Engineer: What is the target, and where is the site?

Analyst: It's a DUF2529 domain-containing protein from Fictibacillus, possibly just one domain of it. The site is mostly helical, with hydrophobic V36, Y167 and L168 among charged side chains. Every structure and outcome here is computed, and none is measured.

Engineer: The target sequence is: MLKIFSTQLAGIFQNIEKSSEEAVEDAARLLAQSLVSDGTVYFHGTDEMMAVAYEGVTGPNAIPSSHFYDEKTALTAMDTVIVSARFAACEKSAAIAGAAREAGTRTIFIGAAEKGTDLDSLPYDVVLDTKAVRGLIPQDDGTRTALPSAICGLYVYQALHITVSEYLEEI

The starting binder, a nanobody, is: DVQLVESGGGLVQPGGSLRLSCAASESIVKKHAMAWYRQGPGEQRELVAVISRKGDAFYADSVKGRFTISRDNAKNMVYLLMSNLRPEDTAVYYCNRYKRGPWGQGTQVTVSS

Here is the predicted structure of the unmutated complex.
């Protein structure tokens, strides 16, 4: 069972690697510009995707001078907001990013784009697709388990952090 | 020892342009993100621009849209093209690896009518 999960997860990582280079570079450029401009990077995560926010703010590879987003945050055009959710259709994440965009703040989303999601209608400057759209392990009742949203979100975050570090050498 | 030699400064009128050059050792420019800094009279040294090894450029808010950083790895050079200069751009300009020292002598830029 773990071998099946590991094989499926590695397949998702390969898909992200092959398909997300441009988006990761675009997101890294937005982040680097905020850092050079002395802007602040804010993180928000819904449910299990809060793991991405914790990695970004408090982890060993955190973004310098970053903070958790809250509704009292006064955003500026020099700032970047990174919102993460299981799926791109998340209304909470879109509300945060929409308010941020009205303040001129750069917006990045981390999460899976389900089939049929109109990404162009969402208030994100860059979407980093986790590709984690369903559970990886089929069950006897026809359902699926082991939805790897947080694992894939952390993979994407590390790709972002690595790329920003390459642009600015060390952050 | 890391050696960085800045040049191209001078006296210029407001609205004018200058191109600064930075000659560094061969192993530094191509291996690192490079930056320009400046220090005005009685001020702390501040970051002006950064260019990644891949050529992506990032700017302090005060100079964005007016300055252009570039690199020439084959010549081991970093440049700063300054346009639409203002009196507040008056400073000694330094080149270095991003977030690293030591510092050279810099090159003086004076914007005055």
């Amino acid at each position: 069972m773990l071998k099946i999960f590991s094989t499926q997860l590695a397949g998702i990582f390969q898909n992200i690697e092959k398909s997300s280079e441009e988006a990761v570079e675009d997101a890294a450029r937005l982040l680097a510009q905020s850092l050079v401009s002395d802007g602040t990077v804010y993180f928000h995560g819904t449910d299990e995707m809060m793991a991405v926010a914790y990695e970004g703010v408090t982890g060993p590879n955190a973004i310098p001078s970053s903070h958790f987003y809250d509704e009292k945050t006064a955003l500026t055009a020099m700032d970047t907001v990174i919102v993460s959710a299981r799926f791109a259709a998340c209304e909470k994440s879109a509300a945060i990013a929409g308010a941020a965009r009205e303040a001129g703040t750069r917006t990045i989303f981390i999460g899976a784009a389900e089939k049929g999601t109109d990404l162009d209608s969402l208030p994100y400057d860059v979407v980093l697709d986790t590709k984690a759209v369903r559970g990886l392990i089929p069950q006897d009742d026809g359902t699926r388990t082991a939805l790897p949203s947080a694992i894939c979100g952390l993979y994407v975050y590390q790709a972002l952090h690595i790329t920003v570090s390459e642009y600015l050498e060390e952050i | 020892d890391v050696q960085l030699v800045e040049s191209g400064g001078g006296l210029v009128q407001p609205g004018g342009s200058l191109r600064l050059s930075c000659a560094a050792s061969e192993s530094i420019v191509k291996k690192h993100a490079m930056a320009w800094y400046r220090q005005g009279p009685g001020e702390q040294r501040e970051l002006v621009a950064v260019i990644s090894r891949k050529g992506d450029a990032f700017y302090a808010d005060s100079v964005k849209g007016r300055f252009t950083i570039s690199r020439d790895n084959a010549k081991n050079m970093v440049y700063l093209l300054m346009s639409n200069l203002r009196p507040e751009d008056t400073a000694v300009y330094y080149c270095n690896r991003y977030k690293r020292g030591p510092w050279g002598q810099g090159t003086q830029v004076t914007v005055s009518s």

Numbering runs sequentially along each chain, without an antibody scheme. For the first round, what's the verdict on D56E+F58Y?

Analyst: Unfavourable, with much weaker predicted binding. In the binder's CDR2 loop, D56 forms a salt bridge with target R29, while F58 lies against target R29, A32, Q33, V36, Y167 and L168. A longer acid and an added hydroxyl may fit poorly, but the variant has no reliable pose to show why.

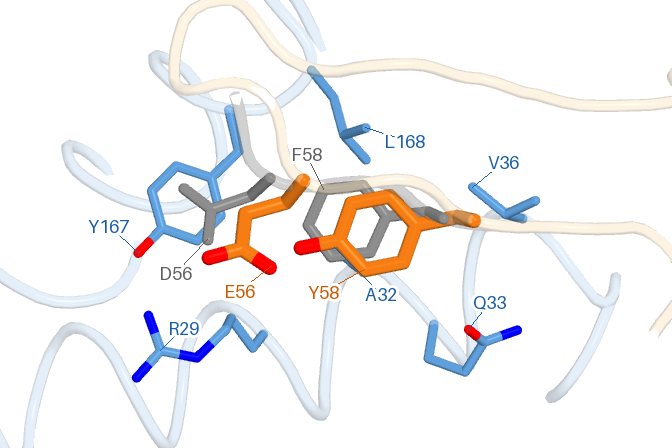
D56E+F58Y near target R29, V36 and Y167, with old side chains gray, new ones orange and target residues blue. In every panel, a dashed line is a polar contact in that particular model; the discussion ignores those that don't recur across predictions.

Engineer: Does D56T+Y59R weaken the interaction?

Analyst: Yes, severely in the prediction, leaving the pose uncertain. Threonine lacks the charge to pair with target R29. Binder Y59 hydrogen-bonds to target Q33 through its backbone, which arginine could in principle also do.

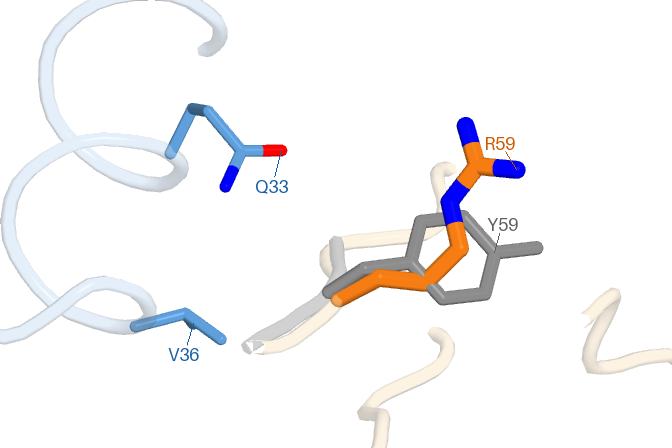
Y59R, laid onto the earlier pose, near target Q33 and V36.

Engineer: After A57G+Y98L, how well does it bind?

Analyst: Probably better than before, so this becomes the baseline. Binder position 57 makes no steady contact either way. In CDR3, leucine rests against target L168 as tyrosine did, and binder A33 gains a backbone hydrogen bond to target E169. The smaller side chain may let the loops settle, though neither edit can be credited alone.

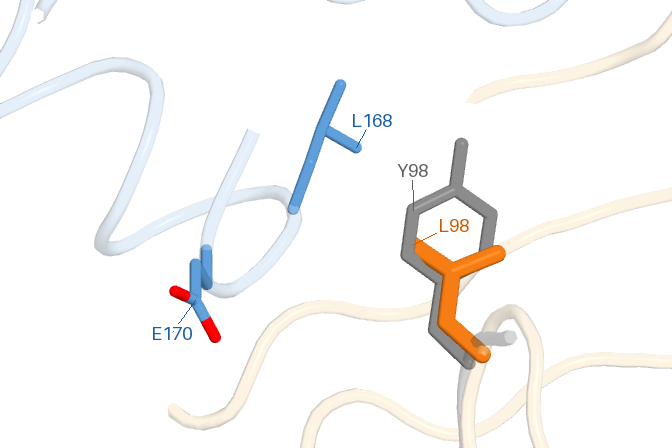
Y98L near target L168 and E170.

Engineer: Is F58K an upgrade or a downgrade?

Analyst: A large predicted downgrade, with no dependable pose. Lysine replaces the ring covering target V36 and Y167, probably putting a charge on a hydrophobic surface beside the like-charged target R29.

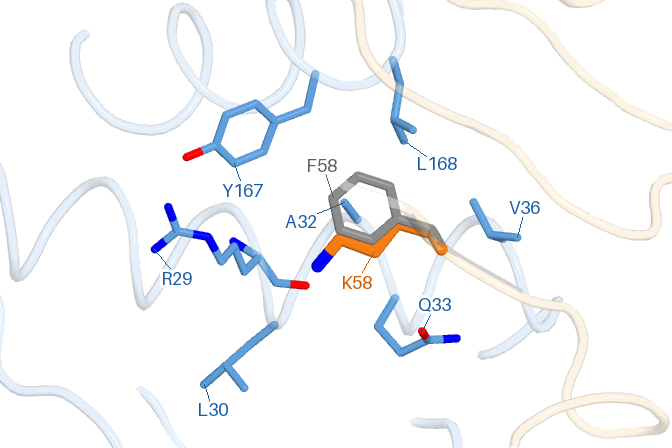
F58K, laid onto the earlier pose, near target R29, V36 and Y167.

Engineer: What's the verdict on R53G+D56S?

Analyst: Very unfavourable: predicted binding drops and the pose is unresolved. Serine can't keep the salt bridge to target R29. Binder R53 has no steady contact, but glycine there might loosen CDR2.

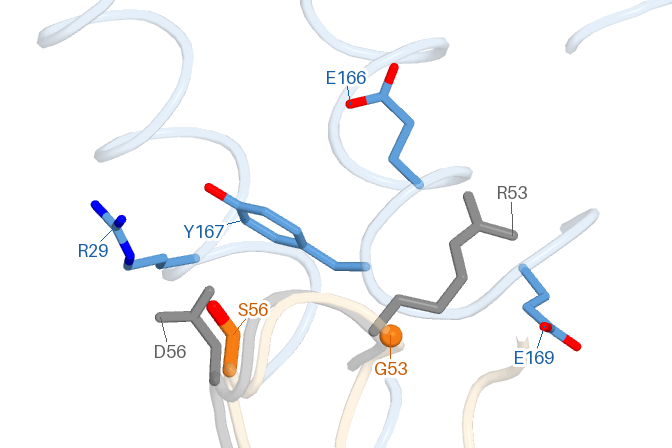
R53G+D56S, laid onto the earlier pose, near target R29, E166 and Y167.

Engineer: Does K31Y+F58Y weaken the interaction?

Analyst: Yes, sharply, and the prediction gives no clear placement. Binder K31, in CDR1, only grazes target E169, whereas F58 is central. That makes the added hydroxyl at 58 a suspect, without clearing the other edit.

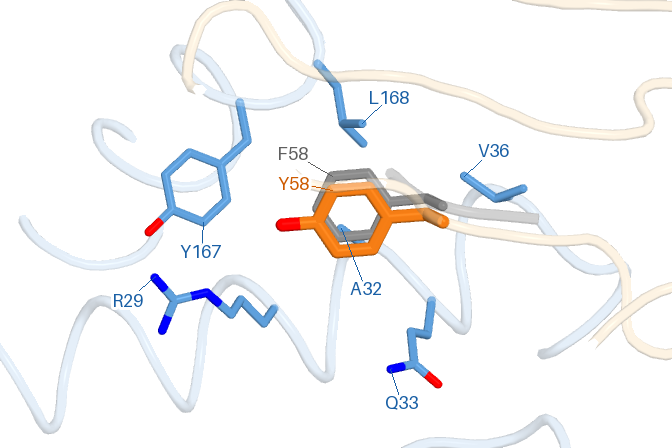
F58Y near target R29, V36 and Y167.

Engineer: With K31R+H32L, how well does it bind?

Analyst: Probably far less well, with no settled pose. Arginine keeps the charge at binder position 31, but leucine can't reproduce the hydrogen bond from binder H32 to target E169, which may be the greater loss.

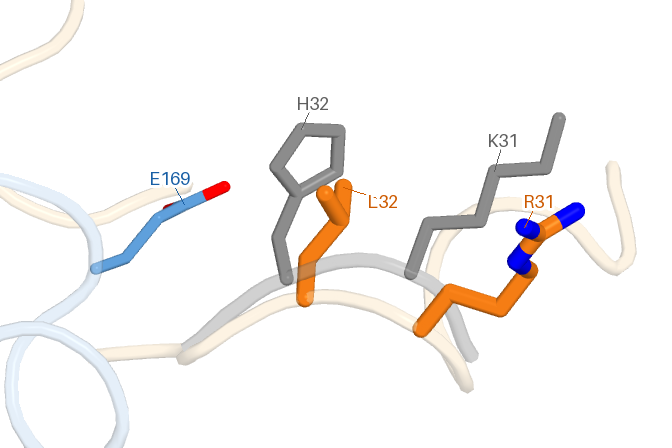
K31R+H32L near target E169.

Engineer: Is F58M an upgrade or a downgrade?

Analyst: A steep predicted downgrade, and the pose becomes doubtful. Methionine is hydrophobic but flexible, which suggests that the target surface around V36 and Y167 needs the flat, rigid ring.

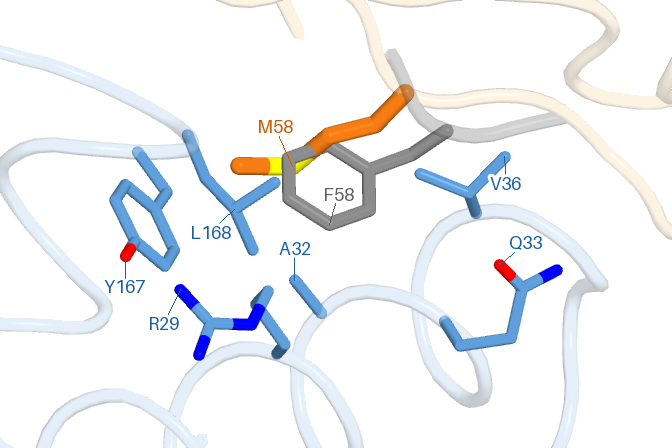
F58M near target A32, V36 and Y167.

Engineer: What's the verdict on S52W?

Analyst: Unfavourable, with far weaker predicted binding. Binder S52, in CDR2, sits against target Y167. Tryptophan probably can't fit there, though there's no trustworthy pose to confirm it.

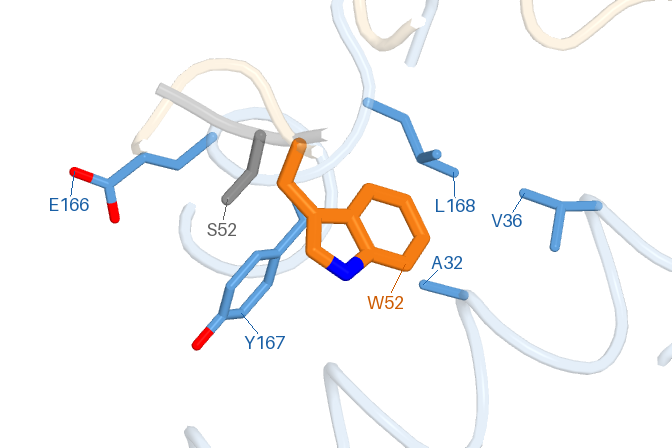
S52W near target E166, Y167 and L168.

Engineer: Does S52Q weaken the interaction?

Analyst: Yes, greatly, by prediction, again without a clear pose. Glutamine is polar like serine, so the likely shared problem with tryptophan is size next to target Y167.

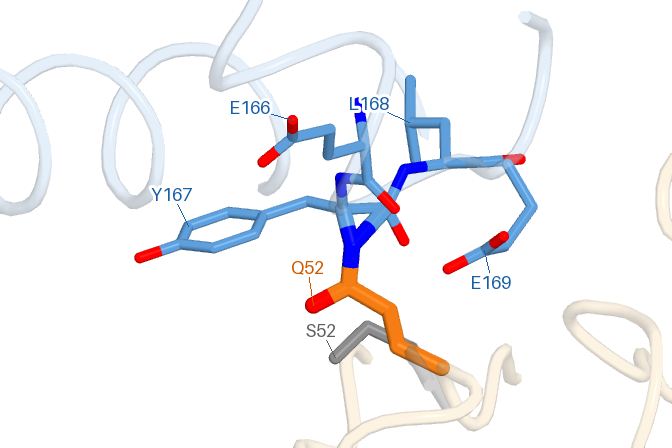
S52Q near target E166, Y167 and L168.

Engineer: After F58I, how well does it bind?

Analyst: Probably much less well, with its placement uncertain. Branched isoleucine presumably can't span the target from R29 to Y167 as the ring does. As with methionine, being hydrophobic seems insufficient.

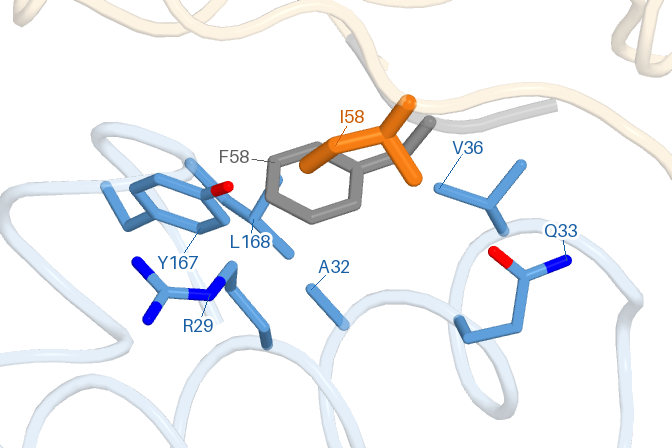
F58I near target R29, V36 and Y167.

Engineer: Is V50I+L98F an upgrade or a downgrade?

Analyst: A predicted downgrade. Binder V50, in CDR2, touches target V36, and isoleucine also reaches target L168. Phenylalanine keeps leucine's contact with that same L168, and binder Y59 gains a backbone hydrogen bond to target S37. These added contacts don't explain the decline, though two larger side chains might crowd the spot.

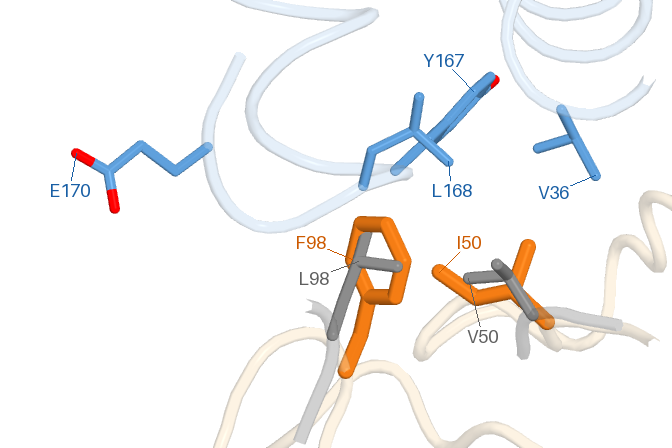
V50I+L98F near target V36 and L168.

Engineer: What's the verdict on R100G?

Analyst: Very favourable: predicted binding improves greatly, and this is the new baseline. Binder R100, in CDR3, pairs with target E169 in the starting design but has no steady contact in the A57G+Y98L version. Glycine has none either, so contacts don't explain the gain. Perhaps it lets the loop adopt a better shape.

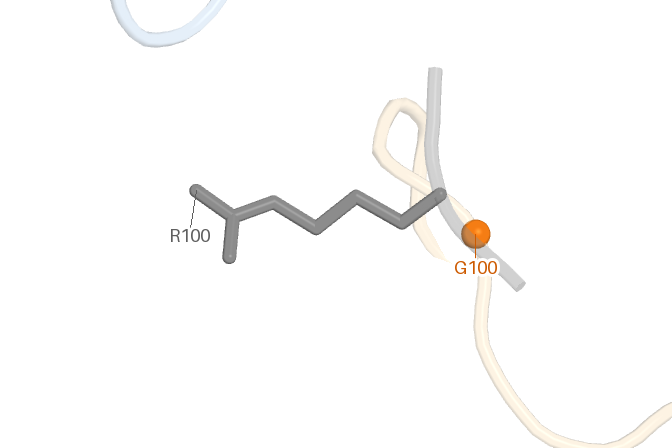
R100G, with no target residue close enough to be drawn.

Engineer: Does K54N+Y59V weaken the interaction?

Analyst: Yes, heavily in the prediction, and no firm pose emerges. Neutral asparagine gives up the salt bridge between binder K54, in CDR2, and target E25. Valine might also disturb the backbone that bonds to target Q33.

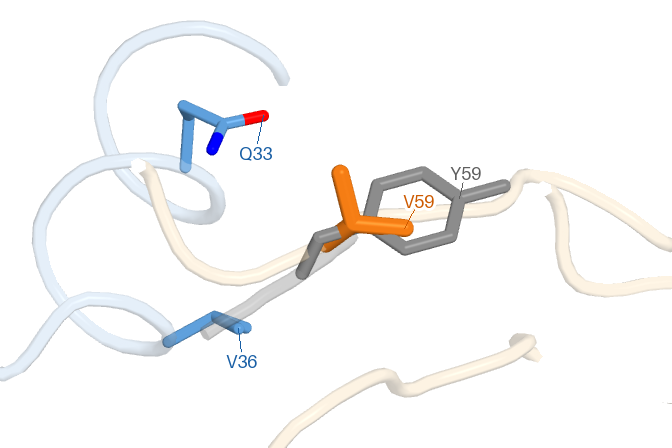
Y59V near target Q33 and V36.

Engineer: After K54P+F58R, how well does it bind?

Analyst: Probably far worse, with no convincing pose. Proline removes the charge facing target E25 and constrains the loop, while arginine replaces the central ring with a positive charge near target R29. Either could be responsible.

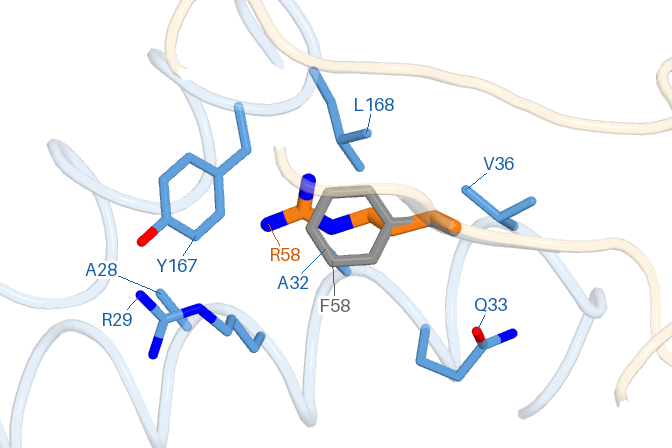
F58R, laid onto the earlier pose, near target R29, V36 and Y167.

Engineer: Is F58L+L98E an upgrade or a downgrade?

Analyst: A major predicted downgrade, with the pose in doubt. Both binder positions touch target L168. One loses its ring and the other becomes acidic, which probably suits neither that leucine nor the nearby target E169 and E170.

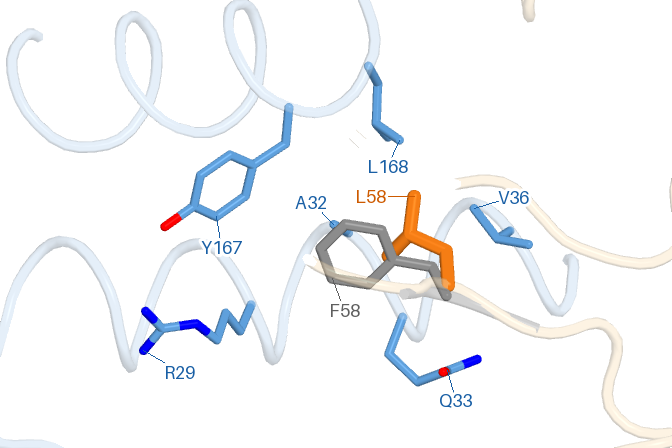
F58L, laid onto the earlier pose, near target V36, Y167 and L168.

Engineer: What's the verdict on A33Y+F58Y?

Analyst: Unfavourable, with much weaker predicted binding and no secure placement. Binder A33 nestles against target E169 and bonds to it through the backbone, so tyrosine may be too bulky. F58Y again accompanies a large drop, but always with another edit.

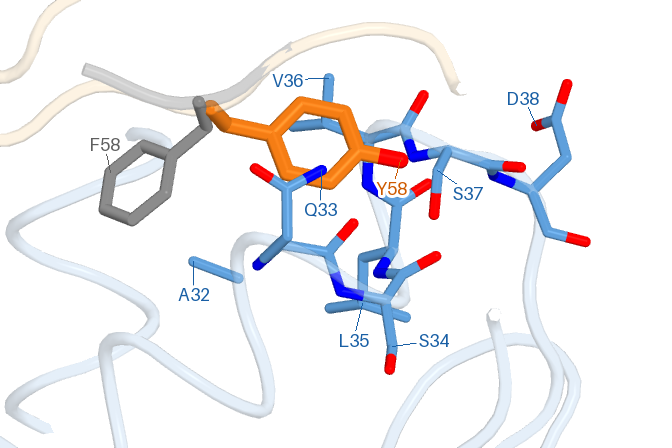
F58Y, laid onto the earlier pose, near target Q33, V36 and S37.

Engineer: Does D56S weaken the interaction?

Analyst: Yes, it's predicted to. The salt bridge to target R29 gives way to glancing contact with target R29 and Y167, and binder K54 loses its bridge to target E25 too. The aspartate may therefore help position this stretch of CDR2. The drop is milder than with R53G+D56S, though the baselines differ.

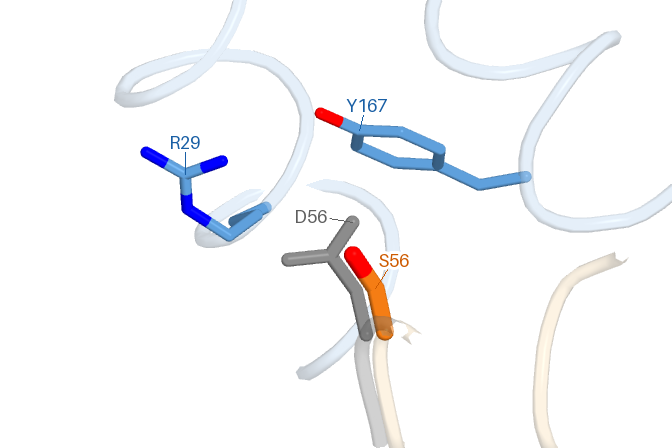
D56S near target R29 and Y167.

Engineer: Which design comes out best overall?

Analyst: The one carrying A57G+Y98L+R100G. It's predicted to bind far better than the start, with moderate confidence in its interface.

Its sequence is: DVQLVESGGGLVQPGGSLRLSCAASESIVKKHAMAWYRQGPGEQRELVAVISRKGDGFYADSVKGRFTISRDNAKNMVYLLMSNLRPEDTAVYYCNRLKGGPWGQGTQVTVSS

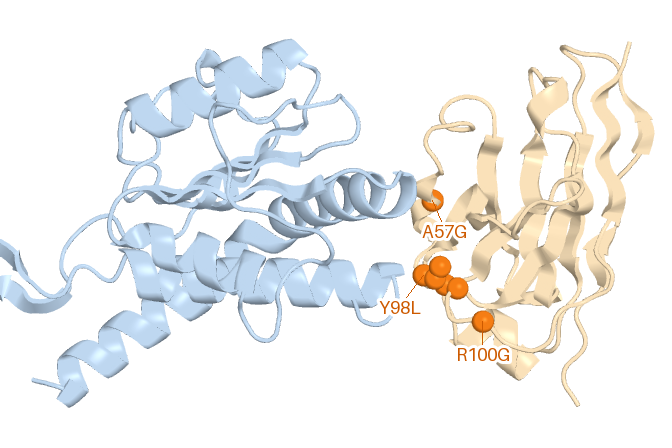
The final complex, with the target pale blue, the binder pale orange and the side chains changed by A57G+Y98L+R100G as orange spheres.

Engineer: So what does this target want from a binder?

Analyst: The predictions favor a CDR2 built around phenylalanine at 58, covering the target's hydrophobic patch at A32, V36, Y167 and L168. Beside it, they favor a small residue at binder position 52 and opposite charges across the interface: binder D56 for target R29, and apparently binder K54 for target E25. Binder H32 and the backbone of binder A33 hydrogen-bond to target E169, while the backbone of binder Y59 holds target Q33.

Modest hydrophobic side chains, binder V50 and L98, appear to suit target V36 and L168, although that evidence comes from paired edits. Glycine is favored over arginine at binder position 100, despite making no steady contact. On these predictions, avoid replacing the ring at 58, enlarging 52, neutralizing 56, or assuming that more contacts mean a better binder.